The target is the Stage 0 sporulation protein A homolog from Eubacteriales.

Target sequence: MRILIAEDDYVNRRFLFKFFSQYGDCDMVVNGEEAVQAFMFSVEEKDPYDVVCLDIMMPKLDGLKALKMINSIEKEKQITYENLSKKFVITALDNAKDVQNAFELGCEVYVTKPINTDKLIEVMKKLNLDIDDKK

Starting nanobody, numbered sequentially along the chain: QWQLVESGGGLVQAGGSLRLSCTASGFTYIPPAMGWYRQTAGNEREWVALIFRSGIAIYADSVKGRFTISRDNAKNTVYLQMNSLKPEDTAVYYCTATRQISGAHGVTYWGQGTPVTVSS

The predicted pose of the binder on its target:
Amino acid sequence: MRILIAEDDYVNRRFLFKFFSQYGDCDMVVNGEEAVQAFMFSVEEKDPYDVVCLDIMMPKLDGLKALKMINSIEKEKQITYENLSKKFVITALDNAKDVQNAFELGCEVYVTKPINTDKLIEVMKKLNLDIDDKK
Amino acid sequence: QWQLVESGGGLVQAGGSLRLSCTASGFTYIPPAMGWYRQTAGNEREWVALIFRSGIAIYADSVKGRFTISRDNAKNTVYLQMNSLKPEDTAVYYCTATRQISGAHGVTYWGQGTPVTVSS
């Protein structure tokens, strides 16, 4: 399983990496532009990410803009629904508008800050990922 | 040393067309992606279009159906055909090319920008 983590906060990024490294190979980026680049490289290499974790409060190209560009890439590659990357969003925001925007852009699950192990285990279950298929 | 040379900007009336081009020089391989961003006064740069070396292209919603990106891999050149131009398309247009360094990491090179003005 390949996992992309896009988070500009050092503490959160390390926490996510420690958690997700149990399930597969993780790449870490710190902004939305790097997230789109990494996703693009993965598609060009025919080894796409299975999971994309985006913090929507990242600088430069924020997580929602990155999510929109990633959706455009998957649409143009004509990837079937079953083979789409599993996307979830981390946010300090909990208002219905931001949540709805994320889901309209292809996010399957969102997680509010502060993040913790119990929330991330629940995310893995909601994404229907096989936790027992650890490397 | 990688350099991007843009051309084709200028003044055009609304409903008109303009073709931008950009050549990447000083590199030894075909960039995985080339593209265009634009910036209006007082705003952040926004993505316009991106094209992979495979020829697959993606567009911002605001330009989809009106703009066409293409590339010539033999010349490392990217083109942006802009049709049905609107005053809202007035911006400085920046060419980009991506170099993959390792795995998930790359560097984006930027051109100097070419101004486009669409008059009503």

Every structure and outcome here is computed; none comes from a measurement.

After T108Q in CDR3, does the binder bind the target more or less avidly?

Prediction: Apparently neither; binding looks about the same. The binder's Thr108 hydrogen-bonds to Gln37 on a target helix, and the longer glutamine makes that bond too. Binder Thr98 also comes to rest against Gln37, with no evident benefit. Either polar side chain seems to serve, and the starting design remains the incumbent.

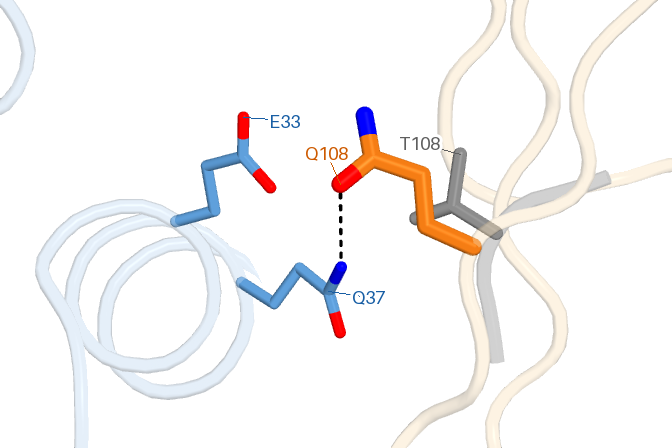
T108Q beside target Glu33 and Gln37, with the old side chain gray, the new one orange and target residues blue. Dashes in these pictures mark polar contacts in a single prediction; only those that persist from model to model count as bonds in the text.

What does I58N in CDR2 do to target engagement?

Prediction: Probably much weaker engagement. The binder's Ile58 lies against Ser72, Ile73 and Glu76 on another target helix, whereas the asparagine candidate has no reliable bound arrangement. Asparagine is similar in size but polar, so the likely cost is lost hydrophobic contact around target Ile73. We keep isoleucine.

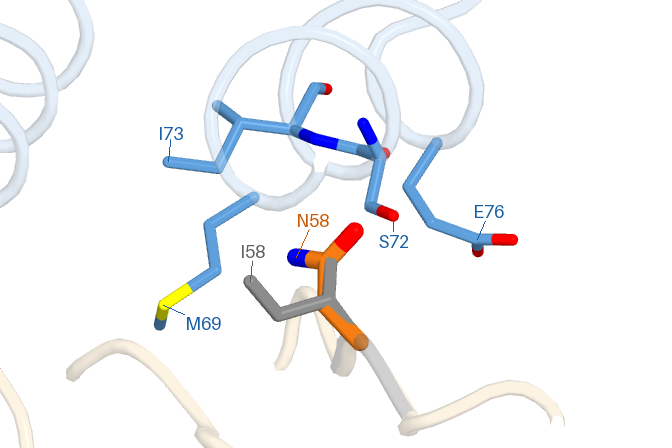
I58N laid onto the earlier design's pose, with target Met69, Ser72, Ile73 and Glu76.

Would I regret ordering F52W in CDR2 with A104I and V107G in CDR3, binding-wise?

Prediction: Probably; binding gets worse. In the incumbent, Phe52 rests on target Met40 and Ile73, Ala104 meets target Asp27 and Ala38, and Val107 grazes target Gln37. The candidate cannot be placed with confidence. Two larger side chains may crowd the interface, or glycine may loosen the loop, but we cannot separate these effects.

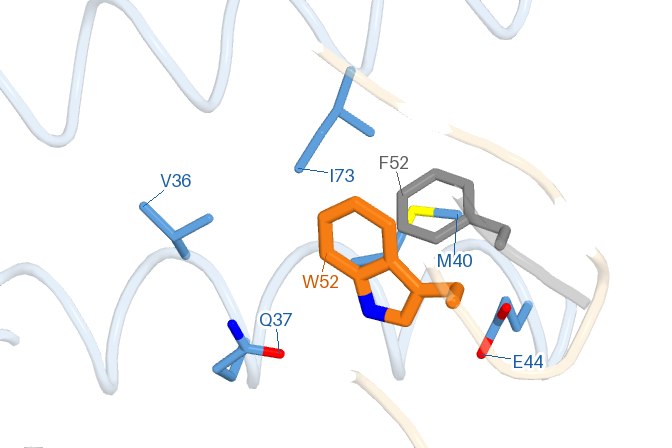
F52W with target Val36, Gln37, Met40, Glu44 and Ile73.

Does the F52S candidate hold on to the target more tightly?

Prediction: Seemingly yes. Serine gives up phenylalanine's contact with target Ile73, keeps Met40 and adds a hydrogen bond to Glu44. Elsewhere in the binder, the Ser54 backbone also bonds to Glu44, Leu50 settles against target Met40, and Thr98 meets target Gln37. A small hydroxyl side chain plausibly lets CDR2 approach the carboxylate in a way that a bulky ring does not. This candidate becomes the incumbent.

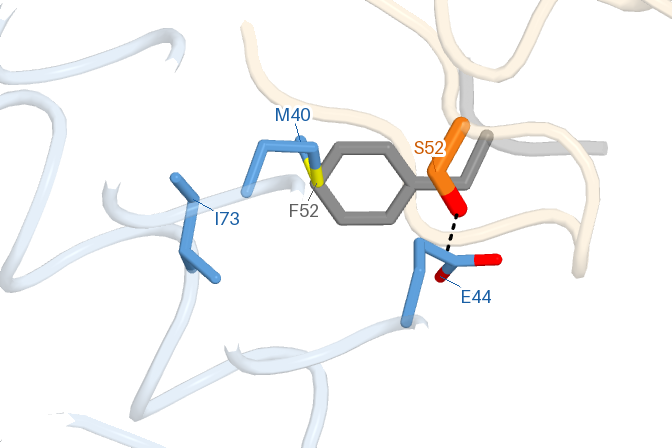
F52S with target Met40, Glu44 and Ile73.

Is the candidate with S52I, R53Y and G103I worse at binding the target than the incumbent?

Prediction: Yes, far worse. No dependable pose emerges. Isoleucine cannot supply the side-chain hydrogen bond from binder Ser52 to target Glu44, which makes it a natural suspect. The binder's Arg53 in CDR2 and Gly103 in CDR3 only brush target Glu44 and Phe41, respectively, though their replacements could also contribute. Ser52 stays.

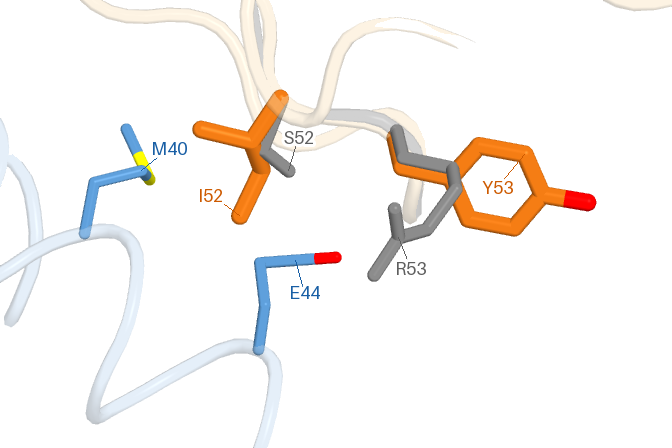
S52I and R53Y laid onto the earlier design's pose, with target Met40 and Glu44.

After V107A in CDR3, is the target bound more or less avidly?

Prediction: Far less avidly, it seems. The binder's Val107 hardly reaches target Gln37, yet trimming it leaves no convincing complex. The contacts do not explain this. Perhaps valine supports the shape of CDR3, which would also fit the setback in the earlier candidate containing V107G.

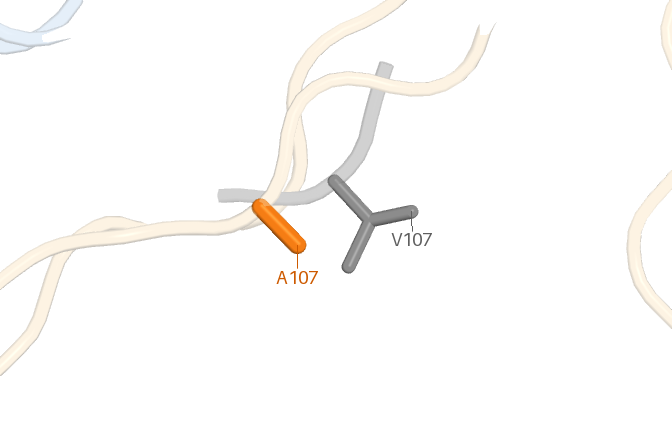
V107A, with no target residue near enough to be drawn.

What consequence do you expect from I58V for target engagement?

Prediction: Probably weaker engagement. In the incumbent, Ile58 spans target Met69, Ser72 and Ile73. Valine, one carbon smaller, holds the last two but loses Met69. Taken with I58N, this suggests that the position needs reach as well as hydrophobic character, and that shortening it costs less than making it polar.

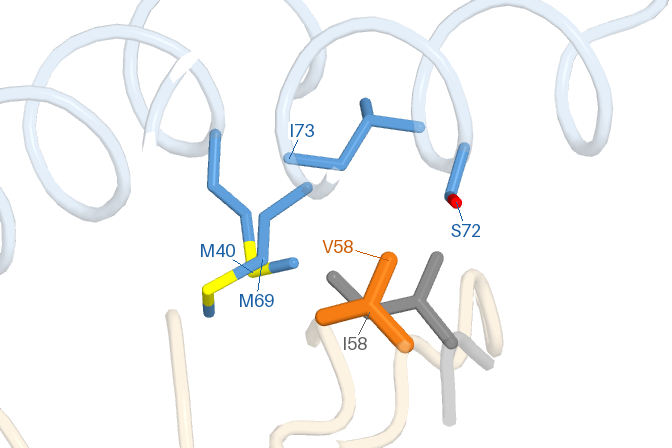
I58V with target Met40, Met69, Ser72 and Ile73.

Is Q100F in CDR3 a mutation I'd regret ordering?

Prediction: Probably; binding gets much worse. The binder's Gln100 does two jobs, leaning on target Phe41 and hydrogen-bonding to Glu45. Phenylalanine might look a good partner for another ring, but it has no side-chain donor for the carboxylate, and the candidate finds no credible pose. The lost bond, the added bulk or both may be responsible.

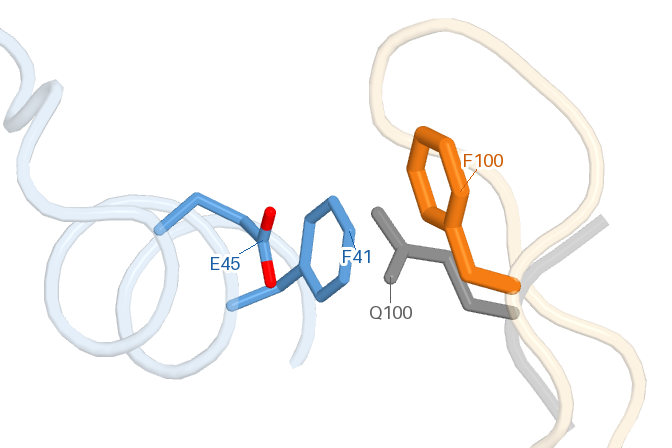
Q100F with target Phe41 and Glu45.

Does a candidate combining L50F, I56V and Q100W grip the target more tightly?

Prediction: Seemingly not; its grip loosens greatly. In the incumbent's CDR2, Leu50 touches target Met40 and Ile56 lies along target Ile73, Glu76 and Lys77. The candidate's placement is too uncertain to read new contacts. Once more an aromatic replaces binder Gln100, echoing Q100F, but the two CDR2 mutations may share the blame.

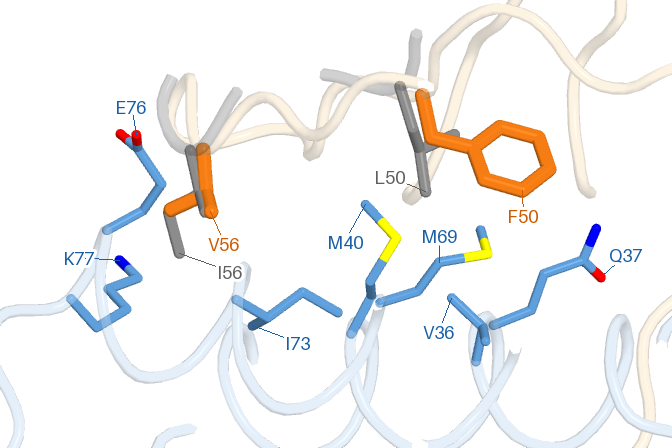
I56V and L50F with target Val36, Gln37, Met40, Met69, Ile73, Glu76 and Lys77.

Is the candidate with S52D, I58V and T98S a poorer binder than the incumbent?

Prediction: Yes, much poorer, with no well-defined pose. Aspartate at binder position 52 would put a negative charge beside target Glu44, and serine at 98 removes a methyl group from a CDR3 residue that touches target Gln37 and Phe41. I58V is already unfavorable alone; the steeper fall suggests that one or both companions add harm. The incumbent still carries only F52S.

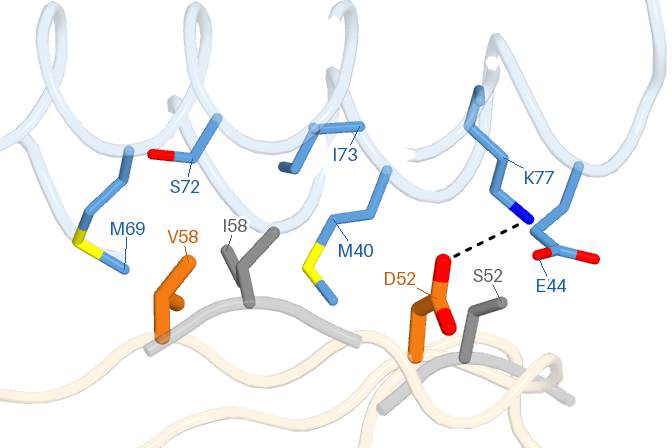
I58V and S52D with target Met40, Glu44, Met69, Ser72, Ile73 and Lys77.

After A57K in CDR2 with G103A and T108A in CDR3, does the binder bind more or less avidly?

Prediction: Less avidly, it seems. The pose shifts. Binder Lys57 and Ala108 find no lasting partner, so Thr108's bond to target Gln37 is gone, and Ala103 only skims target Met28. Binder Arg53 gains a salt bridge to target Glu45 and Ile58 reaches target Met40, but Thr98 leaves target Gln37 and Phe41, and Gln100 loses its bond to Glu45. The gains apparently fail to repay the disruption of CDR3.

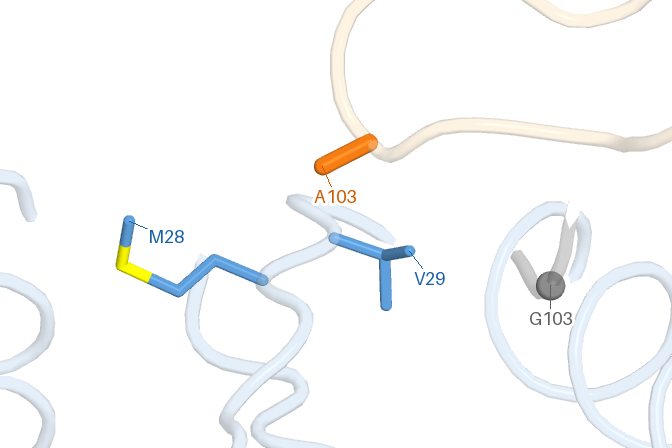
G103A with target Met28 and Val29, the old binder laid onto the new pose.

How does target engagement respond to G106W in CDR3?

Prediction: It probably weakens. The binder's Gly106 has only glancing contact with target Gln37 and Phe41, while tryptophan spreads across Glu34, Gln37, Ala38 and Phe41. However, binder Pro32 and Thr98 both lose Phe41, and Gln100 loses its bond to target Glu45. Even with binder Ile58 gaining target Met40, the large ring seems to displace better interactions than it supplies.

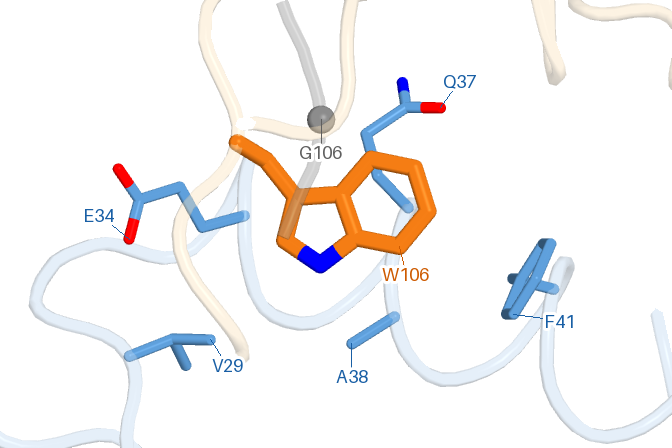
G106W with target Val29, Glu34, Gln37, Ala38 and Phe41.

Would I regret ordering A57T, G103R and H105R together?

Prediction: No, modelled binding improves. Binder Arg103 reaches the target's strands and forms a salt bridge with Asp27, although it also lies against the like-charged Arg2. Binder Thr57 just grazes target Glu76, Arg105 just grazes target Phe41, and Leu50 slips off target Met40. The salt bridge is an appealing explanation, but this candidate does not isolate it. All three mutations join F52S in the new incumbent.

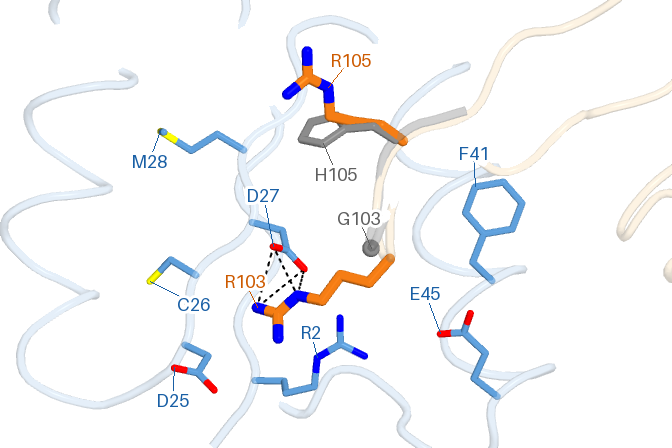
G103R and H105R with target Arg2, Asp25, Cys26, Asp27, Met28, Phe41 and Glu45.

Does the candidate with T57R, I58D and R103K hold the target more tightly?

Prediction: Seemingly not; its hold is far looser. Binder Arg57 gains a salt bridge to target Glu76, and Leu50 returns to target Met40. Yet Asp58 scarcely meets the target's Met69, Ser72 and Ile73, and Lys103, though still positive, loses the bridge to target Asp27. Harm from I58D would fit the other substitutions at 58, though R103K may matter too. The incumbent stands.

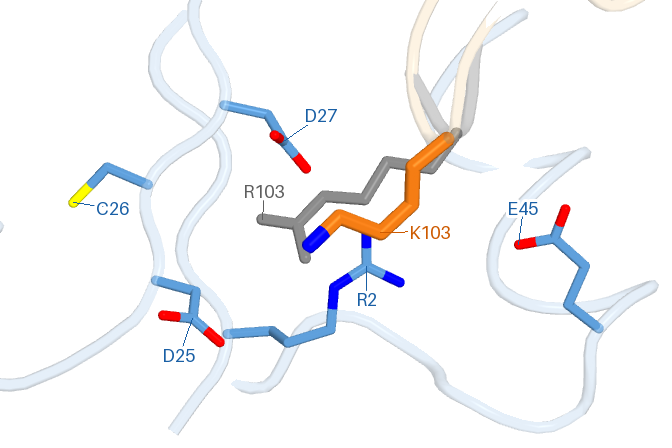
R103K with target Arg2, Asp25, Cys26, Asp27 and Glu45.

Is the T57A candidate worse at binding the target than the incumbent?

Prediction: No, it is better. Threonine and alanine at binder position 57 both merely brush target Glu76, so direct contact offers little explanation. Binder Leu50 regains target Met40, hinting that alanine lets CDR2 sit more favorably. Restoring the original residue also suggests that the earlier gain comes from one or both CDR3 arginines. We carry Ala57 forward.

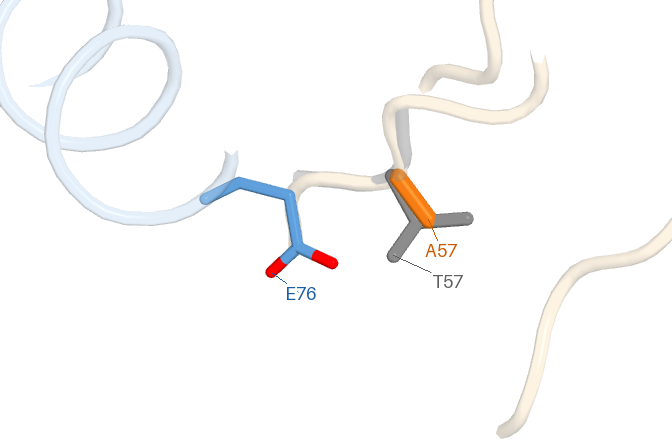
T57A with target Glu76.

The best design of the series carries F52S, G103R and H105R. Its predicted binding is far better than the starting design's, and its interface is modelled with moderate confidence.

Final sequence: QWQLVESGGGLVQAGGSLRLSCTASGFTYIPPAMGWYRQTAGNEREWVALISRSGIAIYADSVKGRFTISRDNAKNTVYLQMNSLKPEDTAVYYCTATRQISRARGVTYWGQGTPVTVSS

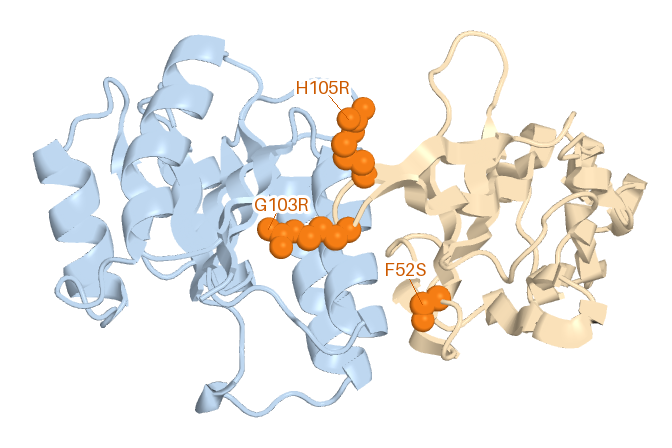
The whole final complex, target pale blue and binder pale orange, with side chains that differ from the start as orange spheres.

So what does this target want from a binder? The predictions favor hydrophobic side chains against its Met40, Met69 and Ile73, supplied by the binder's framework Trp47 and by Leu50, Ile56 and Ile58. The evidence is clearest at 58, where isoleucine outperforms both a shorter and a polar residue. Next to this patch they favor small hydrogen-bonding residues, with binder Ser52 and Ser54 engaging target Glu44.

Around target Phe41, they favor keeping binder Pro32, Thr98 and Gln100, with the glutamine also bonding to target Glu45. Binder position 108 accepts threonine or glutamine as a partner for target Gln37. Arginines at binder positions 103 and 105 are favored as a pair, with Arg103 bridging to target Asp27, and Ala57 and Val107 are worth keeping despite their slight contact.

The predictions argue against bulk or negative charge at binder position 52, aromatics at 100 and tryptophan at 106. On this surface, a new contact is unlikely to help if it costs the existing hold on target Phe41 and Glu45.